# Nanobody substitutions against Stage III sporulation protein D

The target is Stage III sporulation protein D from Bacillota.

Target sequence: MKEQPNKRAVMLGQYIIEHKATVRAAAGKFGISKSTVHKDVSERLKMIAPQLYEQVKEILEINKQERHIRGGLATKRKYQILRNK

Starting nanobody, numbered sequentially along its chain: EVQLVESGGRLVRTGGSLRLSCAASGDTDSILYVGWFRQAPGKEREVVAEIVVEGGVTWHADFVKGRFTISRDNAKNTVYLQMNSLKPEDTAVYYCAALFLTPSGGMEYHWGQGTQVTVSS

Predicted starting complex, target first:
């Protein structure tokens, strides 16, 4: 097996933390499915590198919250543009 | 085979600074990340800081944040722990440990022998 799941999980953790990456972005970068990323950074990483896992978990939660906030701001900008016309 | 050799532990006064080194030799390409741990007499070993070898993401325990910094010199295969604002509570044997991928596909920790840090008032 060329790719070792334990190594992949550590490298996914590194990438997500370094880039504040979403699961989708990490999946694209590593050429794997989103479900594989989830399994690696939740189940596998927690077992082998708990401190890295906790950091990844925080990043993914922040990304989820920021996506919600960003969506609201985008809606506001749309209304602002329409008003100024 | 991987060997880890710690150095730099000594007696320092409260408020002082110290830099520990962890030199890795042998088959270092298998090392995924390195950590500093400590064990004070009568206490369990606890993680102090960790660094991912490829990429350099770090983690520091809350009890050392702002005082200790883990870093790595890629050219020397050496991981450091810079310790500032030392307190008597930091007195312990400090160990470096590497998490590496075994030939069978498993994961193992490899530990150094430890270096004594003593912080006096």
């Amino acid at each position: 097996m060329k790719e070792q799941p334990n190594k992949r999980a550590v490298m996914l953790g590194q990438y997500i933390i370094e880039h504040k990456a979403t699961v989708r972005a990490a999946a694209g970068k590593f050429g794997i499915s989103k479900s594989t990323v989830h399994k690696d950074v939740s189940e596998r990483l927690k077992m082998i590198a708990p401190q890295l896992y906790e950091q990844v978990k925080e990043i993914l939660e922040i990304n989820k919250q920021e996506r919600h906030i960003r969506g609201g701001l985008a809606t506001k900008r749309k209304y602002q543009i329409l008003r100024n016309k | 085979e991987v060997q880890l050799v710690e150095s730099g532990g000594r007696l320092v006064r409260t408020g002082g600074s110290l830099r520990l080194s962890c030199a890795a030799s042998g088959d270092t390409d298998s090392i995924l990340y390195v950590g500093w741990f400590r064990q004070a007499p009568g206490k369990e070993r606890e993680v102090v800081a960790e660094i991912v070898v490829e990429g350099g993401v770090t983690w520091h325990a809350d009890f050392v944040k702002g005082r200790f910094t883990i870093s790595r010199d890629n050219a020397k295969n050496t991981v450091y722990l810079q310790m500032n604002s030392l307190k008597p509570e930091d007195t312990a044997v400090y160990y470096c440990a590497a998490l590496f991928l075994t030939p069978s596909g498993g994961m193992e920790y490899h530990w150094g022998q430890g270096t004594q840090v003593t912080v006096s008032s």

Every structure and binding outcome here comes from computation rather than experiment.

1. Does p.Val52Ala increase binding, decrease it or leave it unchanged? In the starting design, our baseline, this CDR2 valine rests against target Gln14 and Leu52. Predicted binding decreases sharply. No reliable pose emerges, perhaps because alanine is too small to fill the space between those residues.

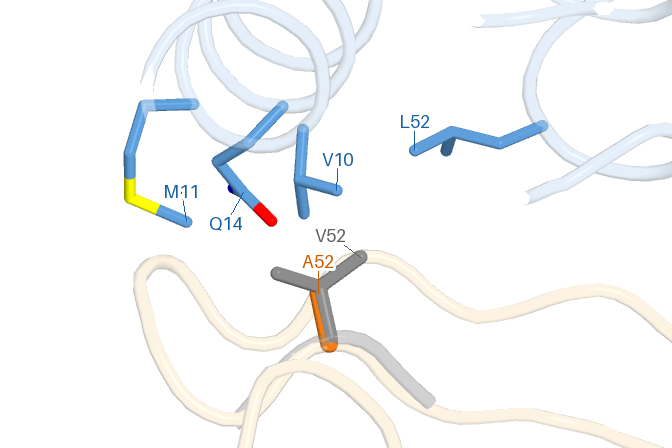
Binder p.Val52Ala is overlaid on the baseline pose near target Gln14 and Leu52, with the old side chain gray, the new one orange and target residues blue. The close-ups each come from a single predicted structure, whose polar contacts are dashed; the text follows the consensus of the predictions, so the two can differ.

2. Should you prioritize p.Val52Ile, which enlarges the same valine beside target Gln14 and Leu52? No, predicted binding falls steeply. The nanobody cannot be placed with confidence, which suggests little room for even one extra carbon.

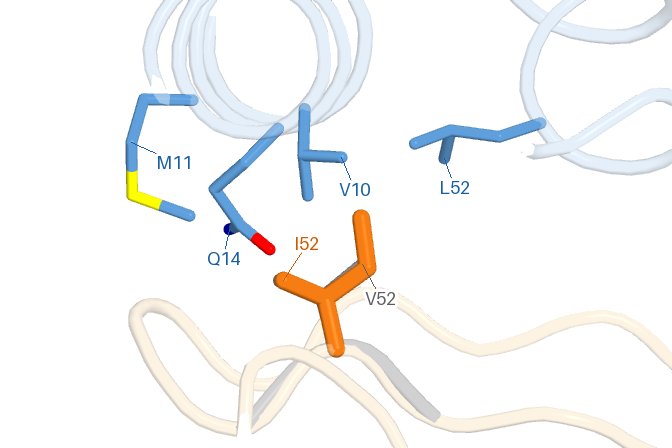
Binder p.Val52Ile is overlaid on the baseline pose near target Gln14 and Leu52.

3. In what direction, if any, would p.Tyr33Asn with p.Gly105Gln move binding? CDR1 Tyr33 hydrogen-bonds to the target's Ile48 backbone and touches its Ala49, while CDR3 Gly105 grazes target Gln4 and Asn6. Far downward, the prediction says. The pose is uncertain; losing the ring or crowding CDR3 could be responsible.

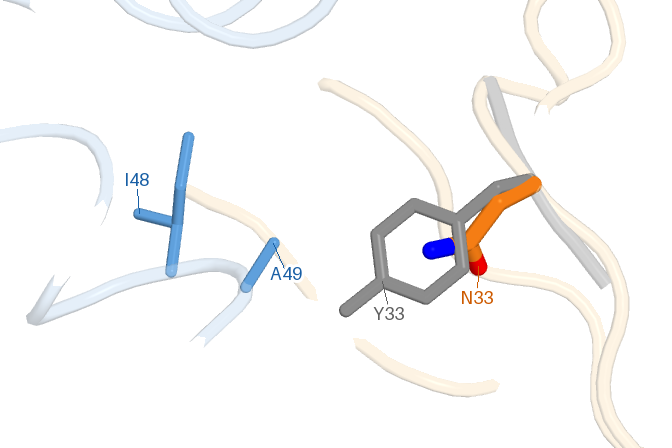
Binder p.Tyr33Asn is overlaid on the baseline pose near target Ile48 and Ala49.

4. Briefly, what do p.Tyr33Phe and p.Met107Val do to binding? The tyrosine meets target Ile48 and Ala49, and the CDR3 methionine lies against target Asn6. They greatly improve predicted binding, and both enter the baseline. Phe33 gives up the hydrogen bond but still touches target Ala49, while Val107 contacts target Asn6 and Ile48. Better nonpolar packing may explain the gain, though neither substitution can be credited alone.

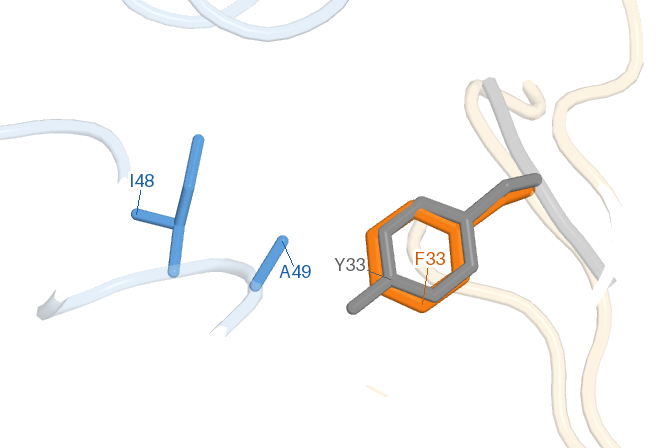
Binder p.Tyr33Phe is shown with target Ile48 and Ala49.

5. How would you classify the effect of p.Glu50Gly with p.Val57His? In CDR2, Glu50 touches target Gln51, while Val57 touches target Gln14 and Ile17 and bonds to that Gln14 through its backbone. Predicted binding is greatly decreased, with no dependable pose. Glycine may loosen the loop's support, or histidine may fit poorly.

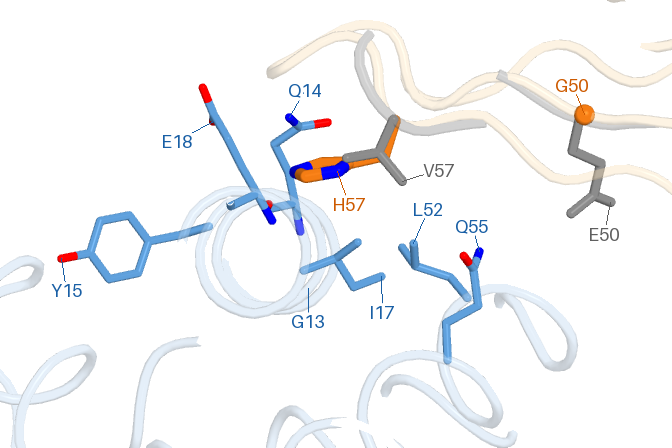
Binder p.Glu50Gly and p.Val57His are overlaid on the baseline pose near target Gln14, Ile17 and Leu52.

6. Does p.Val57Trp, replacing the valine against target Gln14 and Ile17, deserve priority? No, predicted binding falls. Tryptophan keeps those contacts, reaches target Gln51 and Leu52, and hydrogen-bonds to target Gln55; binder Glu54 also gains a salt bridge to target Lys7. However, binder Leu32, Val52 and Gly55 lose contacts with target Val10, Leu52 and Gln14, respectively. The bulky ring seems to buy new contacts at the expense of the existing fit.

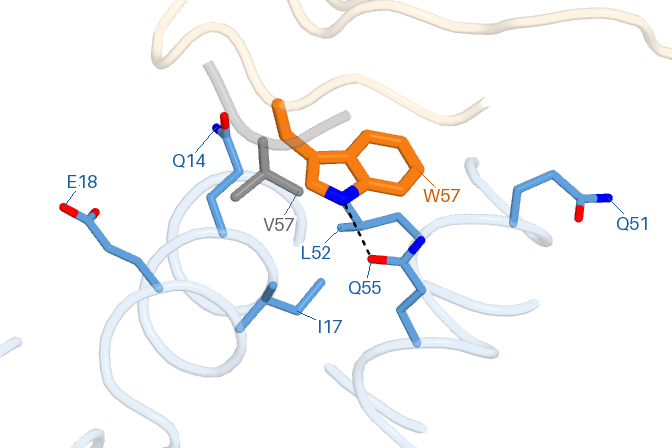
Binder p.Val57Trp is shown with target Gln14, Ile17, Gln51, Leu52 and Gln55.

7. Which way would p.Val52Ile move binding in the current baseline, where the valine touches target Val10, Gln14 and Leu52? Downward in the prediction, though less severely than in design 2. Isoleucine keeps all three partners, so the contacts alone do not explain the drop.

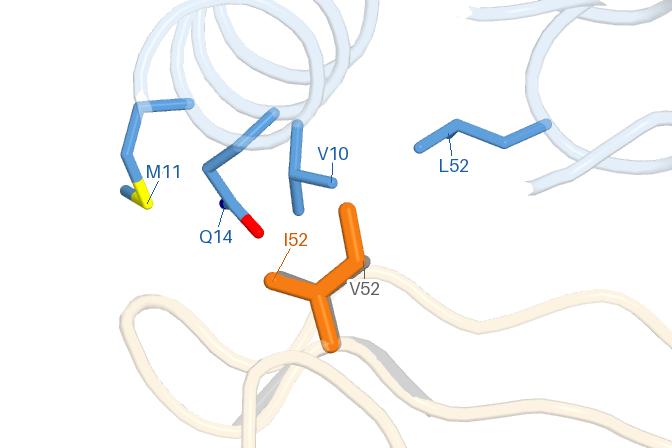
Binder p.Val52Ile is shown with target Val10, Gln14 and Leu52.

8. In short, what of p.Gly56Asn, at a CDR2 glycine whose backbone hydrogen-bonds to target Gln14? It badly impairs predicted binding. Asn56 makes no lasting contact, and binder Val57 also loses its backbone bond to target Gln14, although binder Glu54 gains one. Glycine probably permits a turn that residues with side chains struggle to reproduce.

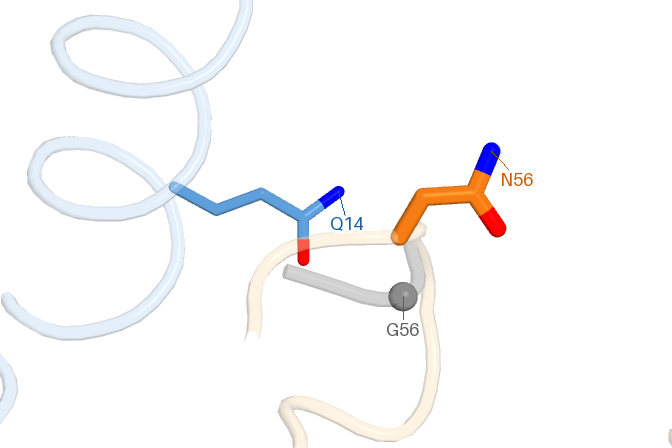
Binder p.Gly56Asn is shown with target Gln14.

9. Is binding increased, decreased or unchanged by p.Val57Thr with p.Leu101Ala? Val57 sits on target Gln14 and Ile17, and CDR3 Leu101 on target Gln4 and Lys7. Modelled binding is much decreased. Thr57 keeps both neighbours, but Ala101 only brushes target Gln4, and binder Gly55 and Gly56 lose their backbone bonds to target Gln14. Either a shifted CDR2 or thinner CDR3 packing could be the cause.

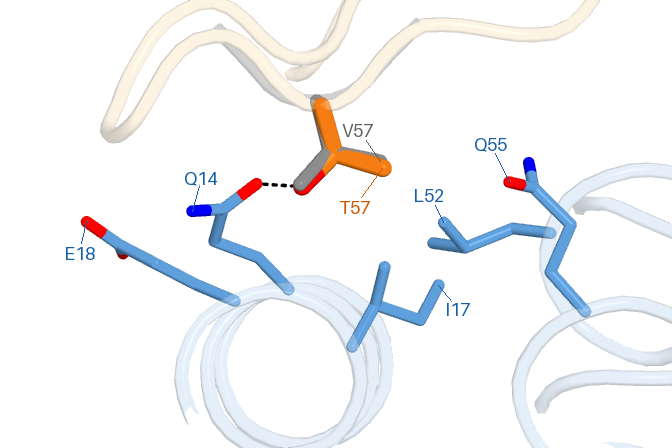
Binder p.Val57Thr is shown with target Gln14 and Ile17.

10. Would you prioritize p.Val52Leu, at the valine among target Val10, Gln14 and Leu52? No, expected binding falls a long way. Leucine retains these neighbours, but binder Leu32 parts from target Val10, and binder Glu54 from target Met11. The longer side chain may prop the surfaces apart.

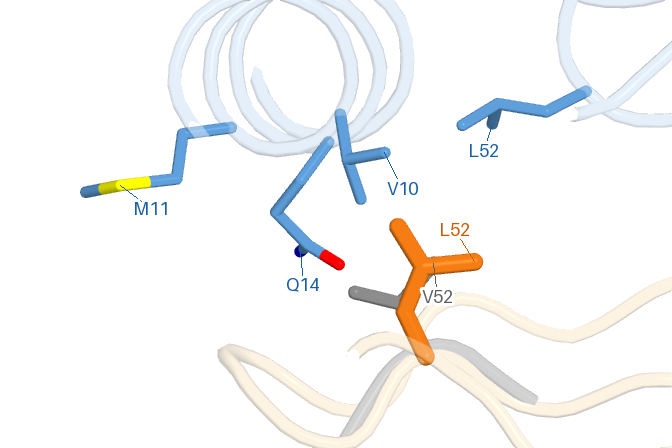
Binder p.Val52Leu is shown with target Val10, Met11, Gln14 and Leu52.

11. Where would p.Gly56Asp with p.Leu101Ile take binding? The glycine's backbone bonds to target Gln14, and the leucine touches target Gln4 and Lys7. Steeply downward, by prediction. Asp56 only skims target Glu18, while Ile101 meets target Asn6 and Lys7. Binder positions 56 and 57 lose their backbone bonds to target Gln14, as in design 8, which casts suspicion on replacing the glycine, though isoleucine may contribute.

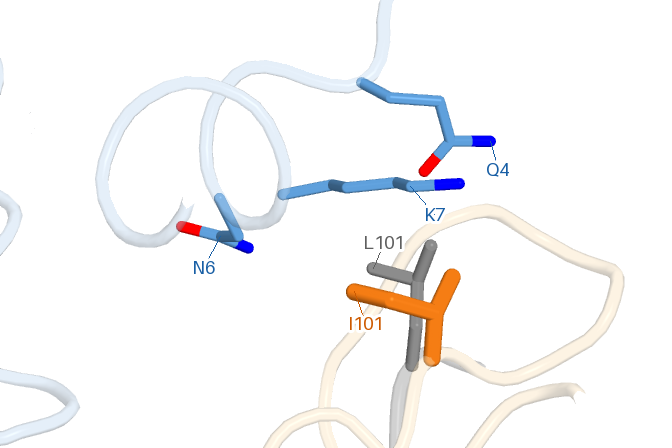
Binder p.Leu101Ile is shown with target Gln4, Asn6 and Lys7.

12. Briefly, how does p.Trp59Pro affect binding, given that this CDR2 tryptophan lies across target Gln51 and Gln55? It severely impairs predicted binding, leaving no trustworthy pose. Proline removes a broad packing surface and restricts the backbone, and either change could matter.

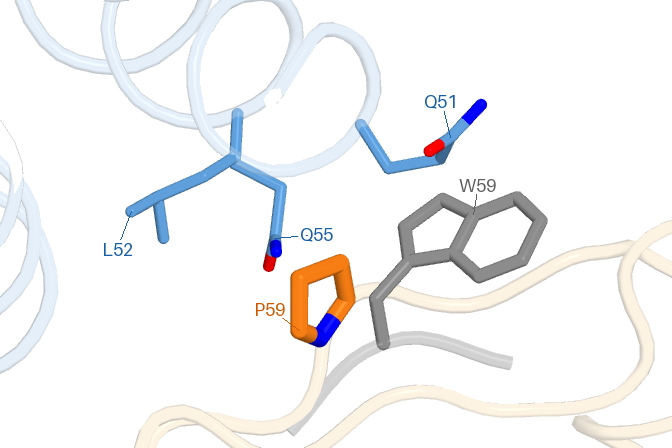
Binder p.Trp59Pro is overlaid on the baseline pose near target Gln51 and Gln55.

13. How would you classify p.Val52Gln, where the valine meets target Val10, Gln14 and Leu52? Predicted binding is strongly decreased. No convincing complex forms, plausibly because a longer, polar side chain suits this tight, partly nonpolar site poorly.

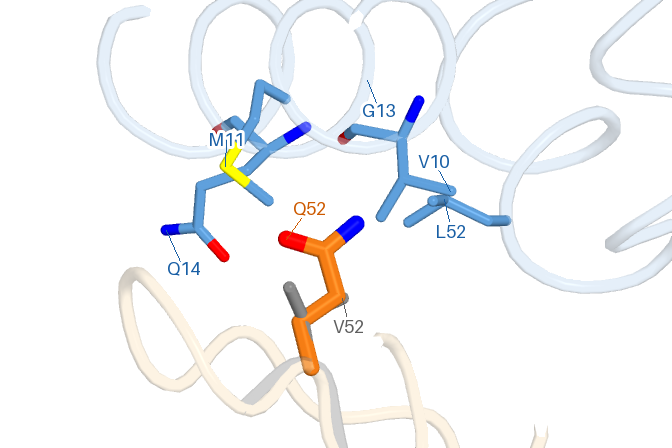
Binder p.Val52Gln is overlaid on the baseline pose near target Val10, Gln14 and Leu52.

14. Is p.Gly106Tyr worth prioritizing, at a CDR3 glycine that grazes target Asn6? There is no particular reason to: predicted binding is about the same, and the baseline keeps glycine. Tyrosine makes only the same glancing contact, so its ring probably lies outside the interface.

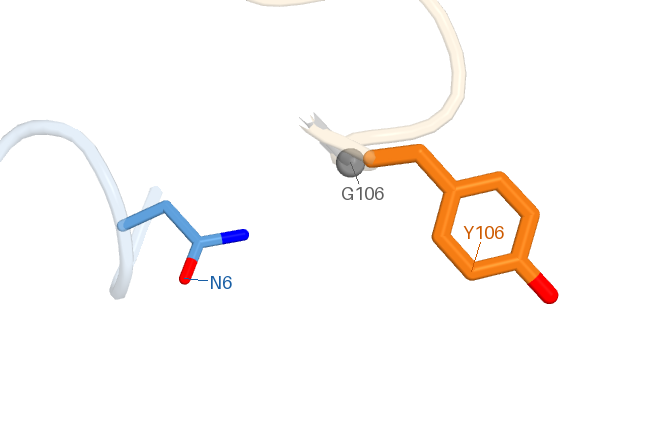
Binder p.Gly106Tyr is shown with target Asn6.

15. In what direction would p.Phe33Ile move binding, given that the ring rests on target Ala49? Upward in the prediction, and the substitution joins the baseline. Ile33 packs against target Val10 instead. Its branched, nonpolar side chain may better complement this patch, which binder Leu32 also touches.

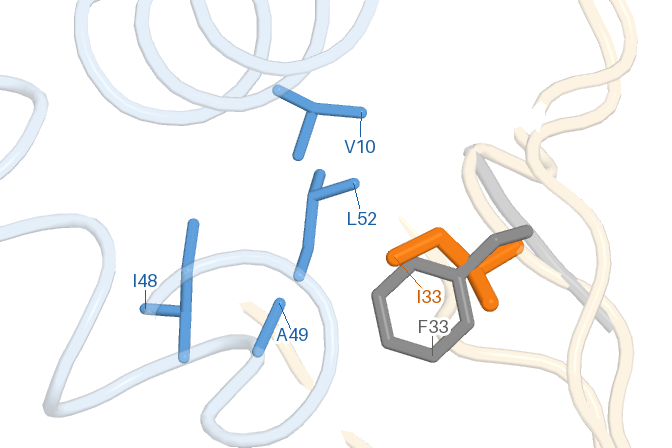
Binder p.Phe33Ile is shown with target Val10, Ile48, Ala49 and Leu52.

16. In short, what do p.Leu32Trp and p.Val52Leu do together? CDR1 Leu32 touches target Lys7 and Val10, and binder Val52 touches target Gln14 and Leu52. They greatly impair predicted binding, and the pose is unresolved. Crowding is plausible, but p.Val52Leu is already costly in design 10, so tryptophan's share is unknown.

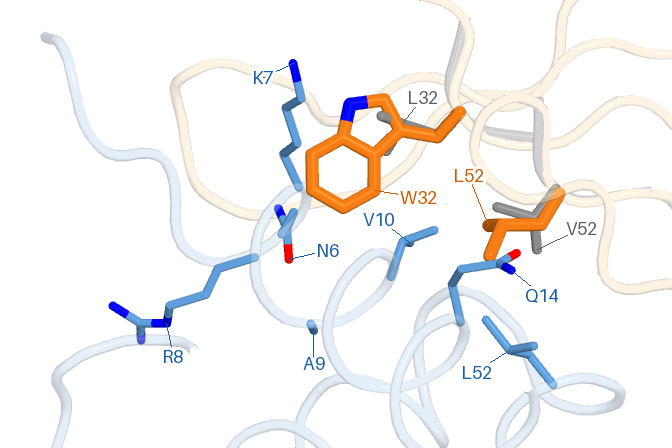
Binder p.Leu32Trp and p.Val52Leu are overlaid on the baseline pose near target Lys7, Val10, Gln14 and Leu52.

The best overall is design 15, which differs from the start by p.Tyr33Ile and p.Met107Val. It is predicted to bind far better, through a confidently modelled interface.

Final sequence: EVQLVESGGRLVRTGGSLRLSCAASGDTDSILIVGWFRQAPGKEREVVAEIVVEGGVTWHADFVKGRFTISRDNAKNTVYLQMNSLKPEDTAVYYCAALFLTPSGGVEYHWGQGTQVTVSS

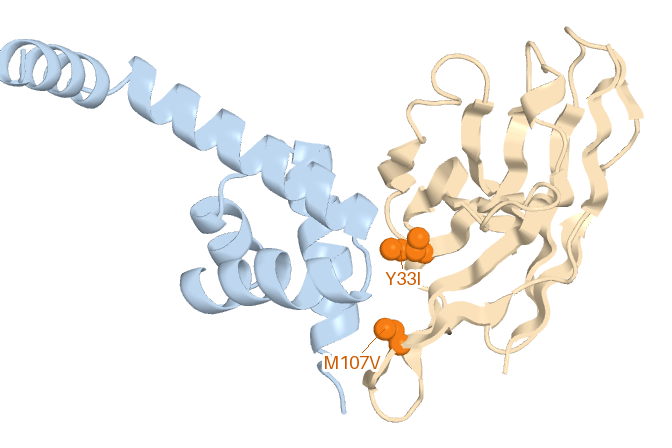
The whole final complex shows the target in pale blue and the binder in pale orange, with side chains that differ from the start as orange spheres.

The predictions favor a CDR2 that hydrogen-bonds through its backbone, from Gly55, Gly56 and Val57 to target Gln14 and from Thr58 to target Gln55. They favor compact valines at binder positions 52 and 57, with Val52 against target Gln14 and Leu52, and a broad Trp59 over target Gln51 and Gln55.

Around this core, the preferred design uses aliphatic side chains: Leu32 and Ile33 on target Val10, Leu101 on target Gln4 and Lys7, and Val107 on target Asn6 and Ile48. In the binder, the predictions argue against shrinking or enlarging Val52, adding a side chain at Gly56, or placing tryptophan at 57 or proline at 59. Preserving the close fit around target Gln14 appears to matter more than adding contacts.